Antibody Fv variants against a MoaD/ThiS family protein

A proline on an exposed strand, ringed by the antibody's hydrophobic side chains, marks this site on a MoaD/ThiS family protein from Gemmatimonadota. All structures and binding effects here come from computation, and none from experiment.

Target: MTTPVRVFVNERPLEVPAGATARDAVRAADRGLERRLDDGSAYLTDGRGIRLAPETPLTAGSILRVVVTARQRIEGVDAHS

Starting Fv: VH: QVQLVQSGAEVKKPGSSVKVSCKASGGSISDFAISWVRQAPGQGLEWMGWIVSGGGFANYAQKFQGRVIITADESSNTAYMELNSLKSEDTAVYYCAKSSFISVPGGIKQLDFRFDIWGQGTMVTVSS VL: DIVLTQTPLSLPVSLGDQASISCRSSQSLVDDSGNTYLHWYLQKPGQSPKLLIYKVSNRASGVPDRFSGSGSGTDFTLKISRVEAEDLGVYFCSQSYGGSTYTFGAGTKLELK

A model of the two together, with the target as the first chain:
Amino acid sequence: MTTPVRVFVNERPLEVPAGATARDAVRAADRGLERRLDDGSAYLTDGRGIRLAPETPLTAGSILRVVVTARQRIEGVDAHS
Amino acid sequence: QVQLVQSGAEVKKPGSSVKVSCKASGGSISDFAISWVRQAPGQGLEWMGWIVSGGGFANYAQKFQGRVIITADESSNTAYMELNSLKSEDTAVYYCAKSSFISVPGGIKQLDFRFDIWGQGTMVTVSS
Amino acid sequence: DIVLTQTPLSLPVSLGDQASISCRSSQSLVDDSGNTYLHWYLQKPGQSPKLLIYKVSNRASGVPDRFSGSGSGTDFTLKISRVEAEDLGVYFCSQSYGGSTYTFGAGTKLELK
Repeated sequence: MTTPVRVFVNERPLEVPAGATARDAVRAADRGLERRLDDGSAYLTDGRGIRLAPETPLTAGSILRVVVTARQRIEGVDAHS
Repeated sequence: QVQLVQSGAEVKKPGSSVKVSCKASGGSISDFAISWVRQAPGQGLEWMGWIVSGGGFANYAQKFQGRVIITADESSNTAYMELNSLKSEDTAVYYCAKSSFISVPGGIKQLDFRFDIWGQGTMVTVSS
Repeated sequence: DIVLTQTPLSLPVSLGDQASISCRSSQSLVDDSGNTYLHWYLQKPGQSPKLLIYKVSNRASGVPDRFSGSGSGTDFTLKISRVEAEDLGVYFCSQSYGGSTYTFGAGTKLELK
């Protein structure tokens, strides 16, 4: 028996089952965004801009932001946020 | 069956504000999103923003950011749209519309902002 | 902003005609999962808009099968196989792709000749 929780990915509301991770929510919202997390062309934060691991379990009202970088990774260049 | 009933027509002066209500019946506003869409006379449709009351989360079209406030009151099952600093170009019919969460794989539901139920509309006339 | 361009803006018909309405998007409405966020609404005279077709080709509840939607990427079509009097009004396409601004086409008025 699971109680779904309401979460937000890039301002899109979702209802996810209990125990869902940030990755699960991002995948459901847009699989392209999930792929960008894996290849390093995007990163995941909470609503305050604090970095989150994709494996982070979600709670009711969780705000997730997938921030897509404007350029490919280049040696010595950090992503902007 | 969900129904949305809006407050009555209003006549306003430039520089004032209007607050339109949208009362839901046949379902709880905590179970869906309410969007606001307007239509100037003889014109097309313009999305203004939405609210999901079950998280207190509202989002606004860039054009209206800073002038529109969308709220919801779960106890009265009513959403509100307040538009400030009215100008004559704000003369329009204002609609509320609902979107439901739709199932996707993984036991997840998402909101894709198709507007399946609309209120009857509220005419707001802004004239000096 | 994603611009939706509808053609024609006015479509005079006789009852029983087939009607075809085009909607072209300034960018693809398909996400990486293959979902296409293009919808159609009918606004009859003096009424609120009503959802007809969602995600290109899916008829909303209660919509007759004479309405069909098709298209891909940026080019979309709504067809009415045999126009009836209750079908008269203004048809809008809309997009719900992307996060911050949802837009509508300018509308196509289906009217009697």

Numbering is sequential along each chain. Antibody residues are labelled heavy or light; all others, such as that proline, Pro13, belong to the target. Each variant is built on and compared with the incumbent, the best design so far, and its mutations carry forward only if it takes over.

1. In what direction, if any, would heavy Gln110→Ser + light Asp32→Gln move binding? Prediction: it stays put. In CDR-L1, light Gln32 removes a like charge near Asp30 and hydrogen-bonds to Asp30 and Arg36. In CDR-H3, the shorter heavy Ser110 gives up packing on Leu14, so gain and loss may cancel.

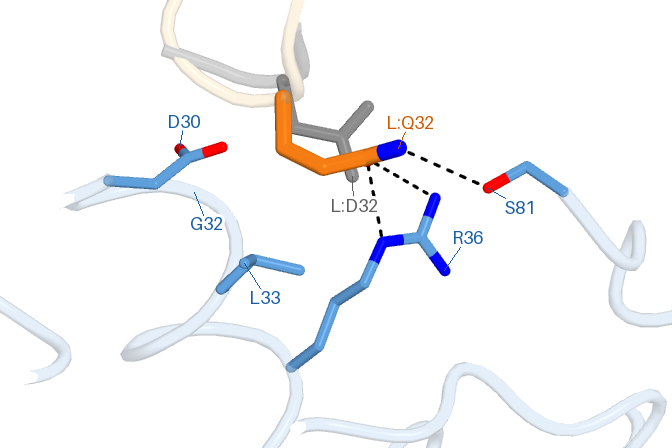
Light Asp32→Gln overlaid near Asp30, Gly32 and Arg36, with the old side chain gray, the new one orange and the target blue. Only one of the repeated predictions is pictured each time, with dashes for its possible hydrogen bonds; a bond that most other predictions lack is treated as absent in the text.

2. After heavy Phe57→His + light Ser33→Glu, does the antibody attach better? Prediction: no, about as before. Heavy His57 in CDR-H2 keeps the packing on Phe8 and adds a hydrogen bond to Glu11. Light Glu33 trades a hydrogen bond to Arg31's backbone for a salt bridge with that residue. Lost packing of heavy Phe113 on Pro13 may offset these additions.

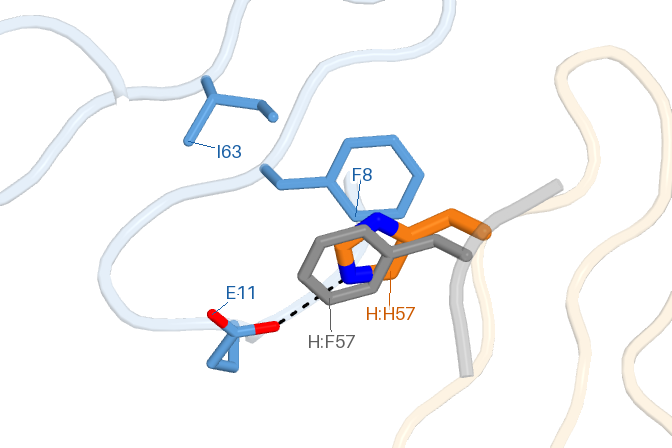
Heavy Phe57→His with Phe8 and Glu11.

3. Is binding lower or higher after heavy Phe57→Tyr + heavy Phe101→Tyr? Prediction: essentially the same. Heavy Tyr57 still rests on Phe8. In CDR-H3, heavy Phe101 lies across Arg6, Pro13, Leu14 and Glu15, whereas tyrosine packs only on Glu15. The contacts do not explain why this costs so little.

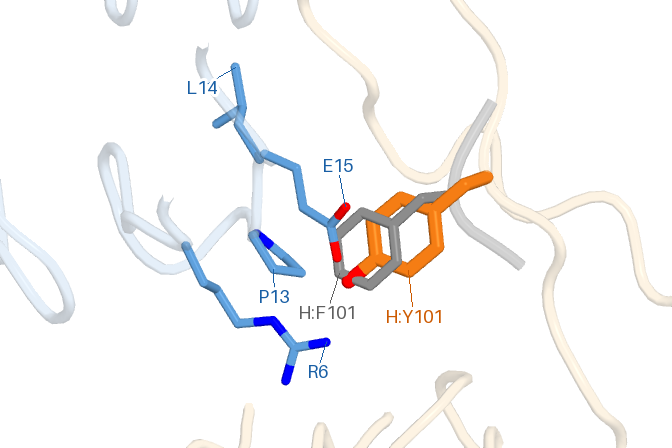
Heavy Phe101→Tyr with Arg6, Pro13, Leu14 and Glu15.

4. Does heavy Gly106→Arg + light Tyr37→Gln undermine what the incumbent does well? Prediction: no, it keeps pace. Heavy Gly106 only grazes Pro17, and arginine there brings a like charge near Arg27. Light position 37 loses a faint touch on Arg12. Both positions seem peripheral in this design.

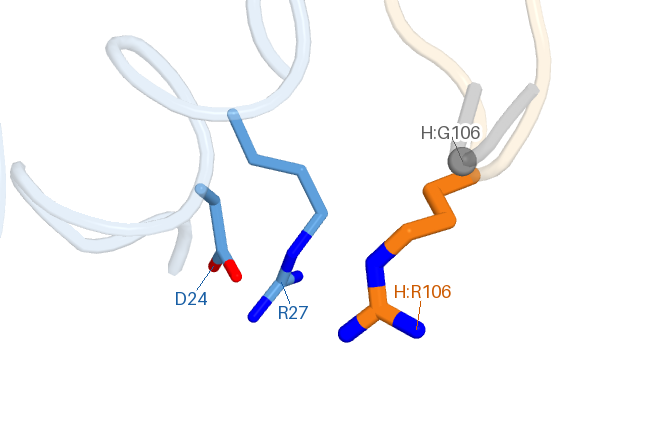
Heavy Gly106→Arg with Asp24 and Arg27.

5. Would light Asp32→Lys + light Gly98→Glu bind more tightly or more loosely? Prediction: more loosely. The variant has no reliable modelled placement. Lysine might suit Asp30 but clash in charge with nearby arginines, while glutamate could crowd CDR-L3 where glycine brushes Arg12. Either could be responsible.

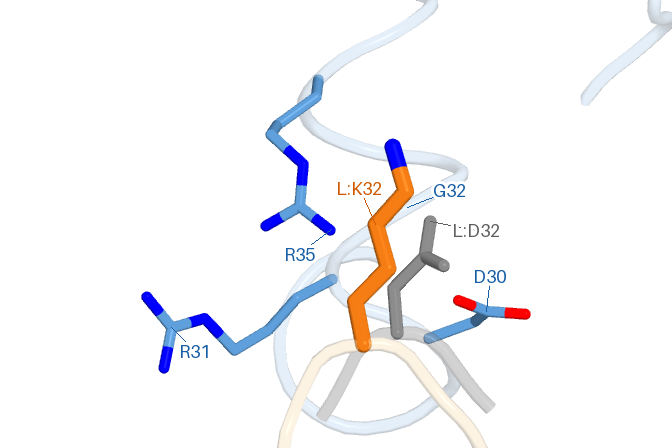
Light Asp32→Lys overlaid near Asp30, Arg31, Gly32 and Arg35.

6. Would heavy Val52→Leu + light Asp31→Asn bind less well than the incumbent? Prediction: no, better, and it takes over. Heavy Leu52 in CDR-H2 packs on Arg6 and Pro13 as valine did, perhaps more snugly. Light Asn31 still only skims Ala29 and Asp30 but sheds a charge beside the latter. Heavy Leu111 and light Ser96 gain backbone hydrogen bonds with Arg12, though these also appear in variant 1 without benefit. Neither mutation can be credited alone.

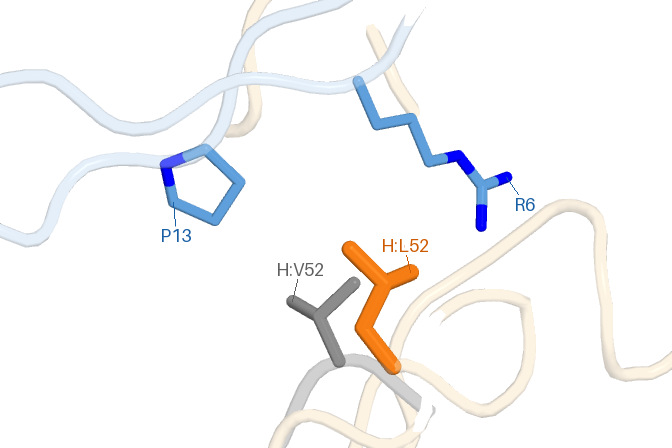
Heavy Val52→Leu with Arg6 and Pro13.

7. Which way, if any, would heavy Asp31→Ser + heavy Pro105→Asp move binding? Prediction: upward, giving a new incumbent. Heavy position 31 in CDR-H1 stays at the fringe of Arg6. Where proline makes no lasting contact, heavy Asp105 in CDR-H3 forms a salt bridge with Arg31, and heavy Leu52 now reaches Phe8. The charge pairing is a plausible contributor but is not tested alone.

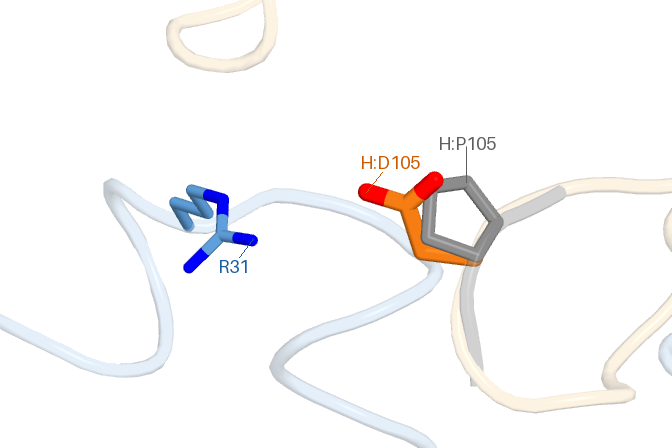
Heavy Pro105→Asp with Arg31.

8. Does the antibody attach better after heavy Asp112→Ser + light Ser96→Asp? Prediction: no, about as before. Light Asp96 in CDR-L3 keeps its backbone hydrogen bond with Arg12 and adds a salt bridge, while heavy position 112 remains marginal. The pair may simply relocate a negative charge around the same arginine.

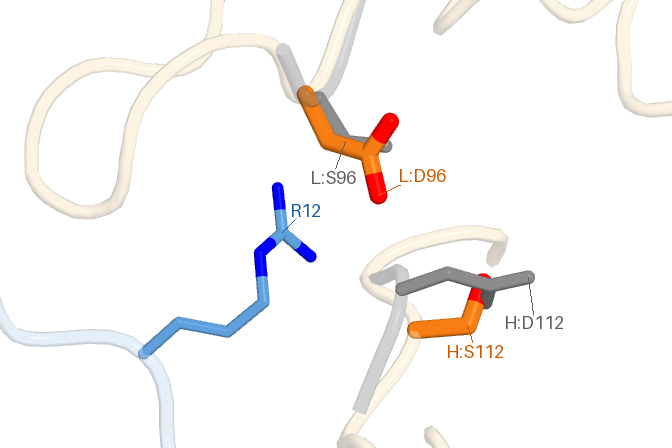
Light Ser96→Asp and heavy Asp112→Ser with Arg12.

9. Is binding lower or higher after heavy Phe101→His + light Tyr97→Phe? Prediction: much lower. No dependable complex emerges. A smaller, more polar histidine probably replaces phenylalanine poorly across the Pro13 strand, although the loss of light Tyr97's hydroxyl near Arg12 could also matter.

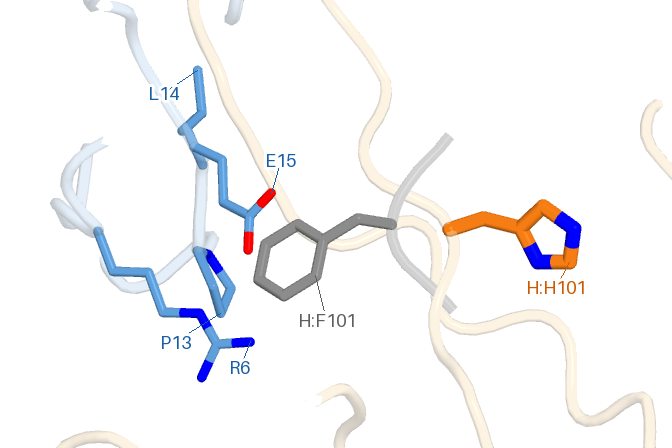
Heavy Phe101→His overlaid near Arg6, Pro13, Leu14 and Glu15.

10. Does heavy Phe113→Tyr undermine the incumbent's hold? Prediction: yes, it weakens it. This CDR-H3 phenylalanine packs on Pro13, whereas tyrosine only grazes Arg12 and Pro13. Hydrogen bonds from heavy Leu111 to Arg12 and from light Asn31 to Ala29 also disappear. The added hydroxyl seems to fit poorly and disturb its neighbors.

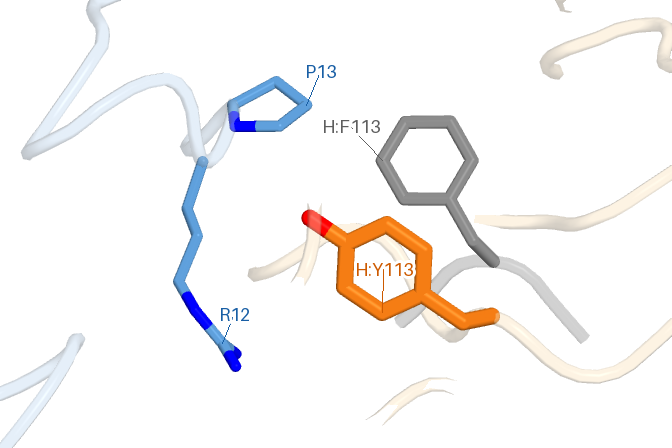
Heavy Phe113→Tyr with Arg12 and Pro13.

11. Would heavy Asp105→Glu + light Tyr37→Phe bind more tightly or more loosely? Prediction: neither; about as well. The longer heavy Glu105 pairs with Arg27 as well as Arg31 and packs on Ala28. Light Phe37 loses the packing on Arg12 that tyrosine has in the incumbent. These changes may balance, and either acid appears acceptable at heavy position 105.

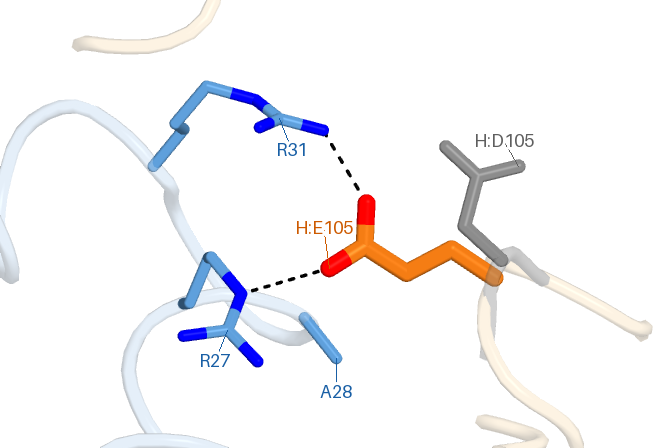
Heavy Asp105→Glu with Arg27, Ala28 and Arg31.

12. Would heavy Leu52→Asn + heavy Gly106→Asp bind less well? Prediction: yes, far less well. The variant finds no convincing placement. Asparagine puts a polar amide where leucine packs on Arg6, Phe8 and Pro13. That is the likelier cause, since heavy position 106 tolerates arginine, but aspartate there could have its own cost.

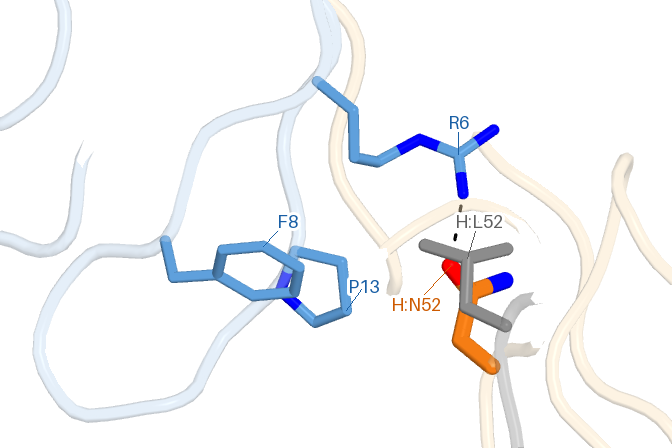
Heavy Leu52→Asn with Arg6, Phe8 and Pro13.

13. In what direction, if any, would heavy Phe101→Tyr + heavy Phe113→Asn move binding? Prediction: sharply downward. Both phenylalanines pack on Pro13, and without them the modelled arrangement is uncertain. Heavy Tyr101 is tolerated in variant 3, so suspicion falls on losing the ring at heavy position 113, or on the combination.

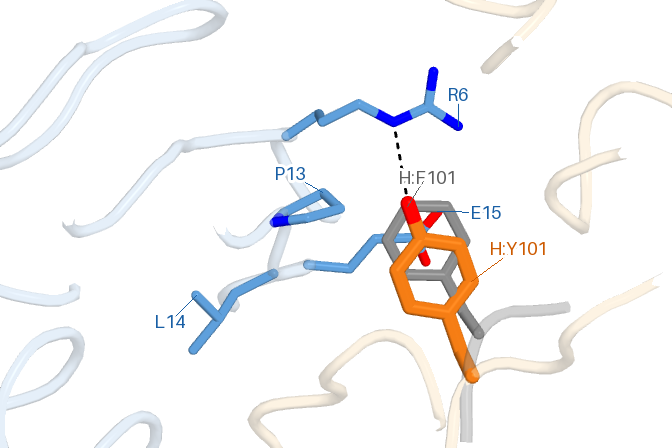
Heavy Phe101→Tyr with Arg6, Pro13, Leu14 and Glu15.

14. After heavy Phe113→Tyr + light Tyr37→Leu, does the antibody attach better? Prediction: no, much less well. Heavy Tyr113 again loosens the packing on Pro13, and light Leu37 lets go of Arg12. The drop exceeds that of variant 10, suggesting that light Tyr37 matters once the neighboring packing is weakened.

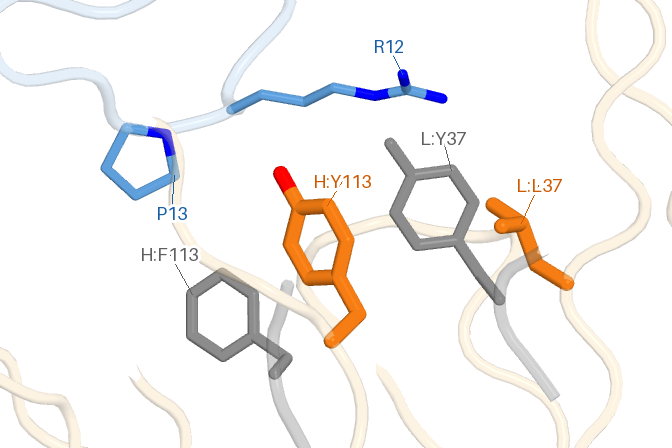
Heavy Phe113→Tyr and light Tyr37→Leu with Arg12 and Pro13.

15. Is binding lower or higher after heavy Lys109→Tyr? Prediction: much lower. The backbone hydrogen bond between this CDR-H3 position and Glu15 survives, while light Asn31 loses its bond to Ala29. That hardly explains so large a drop; lysine's charge or flexibility may matter.

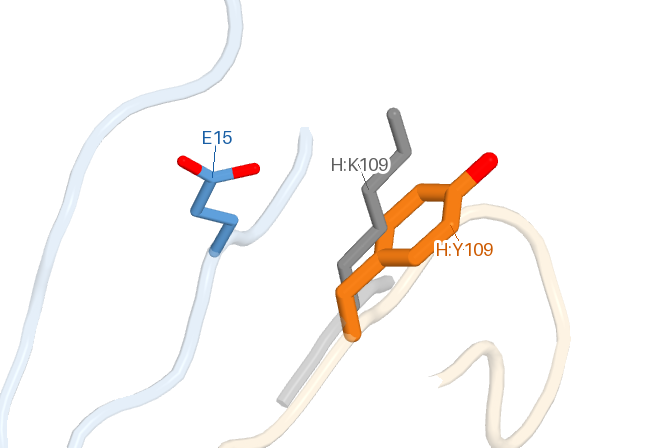
Heavy Lys109→Tyr with Glu15.

16. Does heavy Phe113→Tyr + light Ser96→Asn undermine the incumbent's hold? Prediction: yes, severely. Heavy Tyr113 only skims Pro13, and both light Asn96 and heavy Leu111 lose their backbone hydrogen bonds with Arg12. Asparagine seems to compound the cost of the tyrosine, even though aspartate at light position 96 is tolerated in variant 8.

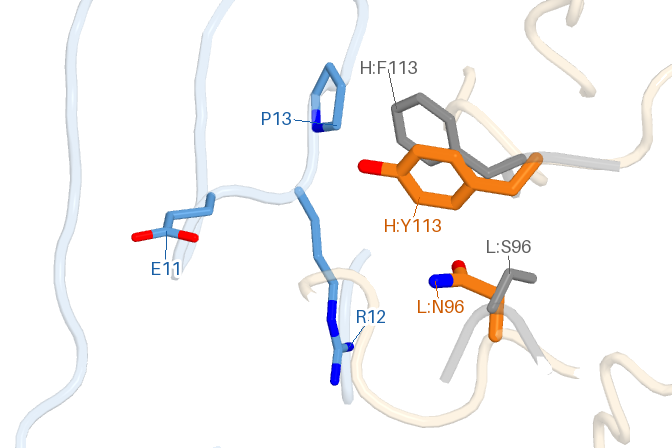
Heavy Phe113→Tyr and light Ser96→Asn with Glu11, Arg12 and Pro13.

17. Would heavy Val104→Leu bind more tightly or more loosely? Prediction: neither; about as well. The longer side chain turns a glancing touch on helical Ala28 into packing, but this small patch at the edge apparently offers little.

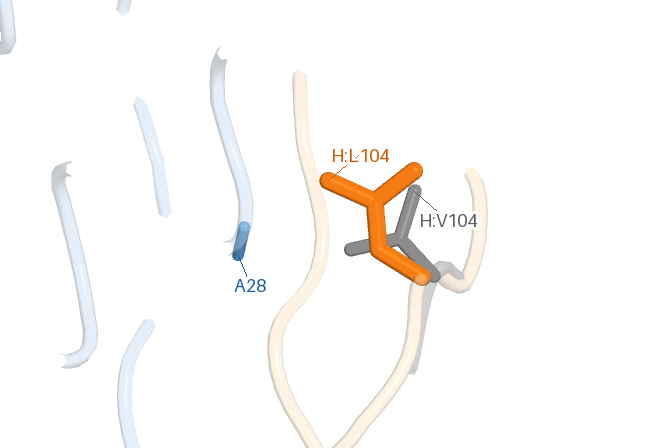
Heavy Val104→Leu with Ala28.

18. Would heavy Gln110→Met bind less well? Prediction: no, better, and it becomes the incumbent. Glutamine packs on Leu14; methionine also reaches Arg12 and Ala29, although light Tyr37 loses its packing on Arg12. A flexible, nonpolar side chain seems to suit the space between strand and helix. This gain belongs to a single mutation.

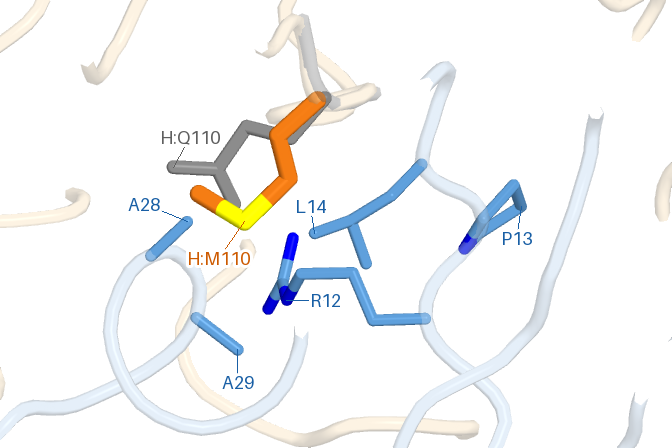
Heavy Gln110→Met with Arg12, Leu14 and Ala29.

The best design combines heavy Asp31→Ser + heavy Val52→Leu + heavy Pro105→Asp + heavy Gln110→Met + light Asp31→Asn. It is predicted to bind far better than the start, with a confidently modelled interface.

Final Fv: VH: QVQLVQSGAEVKKPGSSVKVSCKASGGSISSFAISWVRQAPGQGLEWMGWILSGGGFANYAQKFQGRVIITADESSNTAYMELNSLKSEDTAVYYCAKSSFISVDGGIKMLDFRFDIWGQGTMVTVSS VL: DIVLTQTPLSLPVSLGDQASISCRSSQSLVNDSGNTYLHWYLQKPGQSPKLLIYKVSNRASGVPDRFSGSGSGTDFTLKISRVEAEDLGVYFCSQSYGGSTYTFGAGTKLELK

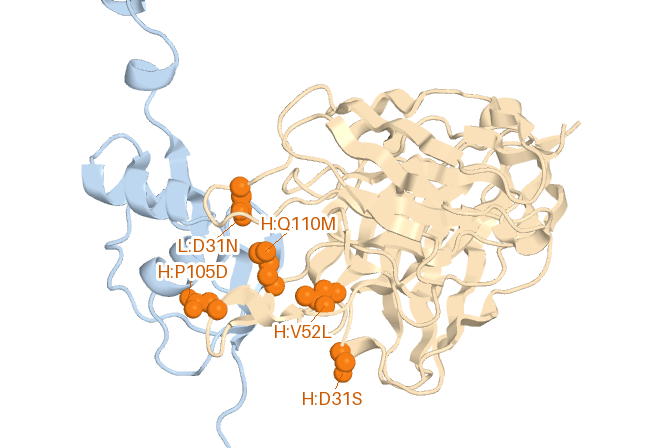
The final complex, with the target pale blue, the antibody pale orange and the mutated side chains as orange spheres.

The predictions favor a hydrophobic collar around Pro13, made of heavy Trp50, Leu52, Phe101, Leu111 and Phe113, with an aromatic ring at heavy position 57 against Phe8. Heavy Ile108 and Met110 supply nonpolar packing between Leu14 and the helix. The backbones of heavy Lys109 and Leu111 pair with the target strand, while light Ser96 and Tyr97 hydrogen-bond with Arg12.

At the rim, the favored design has a neutral amide at light position 31 and an acid at heavy position 105. Both arrive with partner mutations, and the Arg31 salt bridge is not among the final contacts, so these preferences are tentative. Further salt bridges bring no clear predicted gain.

The predictions argue most directly against tyrosine at heavy positions 109 and 113. Paired mutations also warn against asparagine at heavy 52 or 113, histidine at heavy 101, and light Lys32 together with light Glu98. Above all, they favor keeping the packing on Pro13 intact and adding nonpolar contact beside Leu14.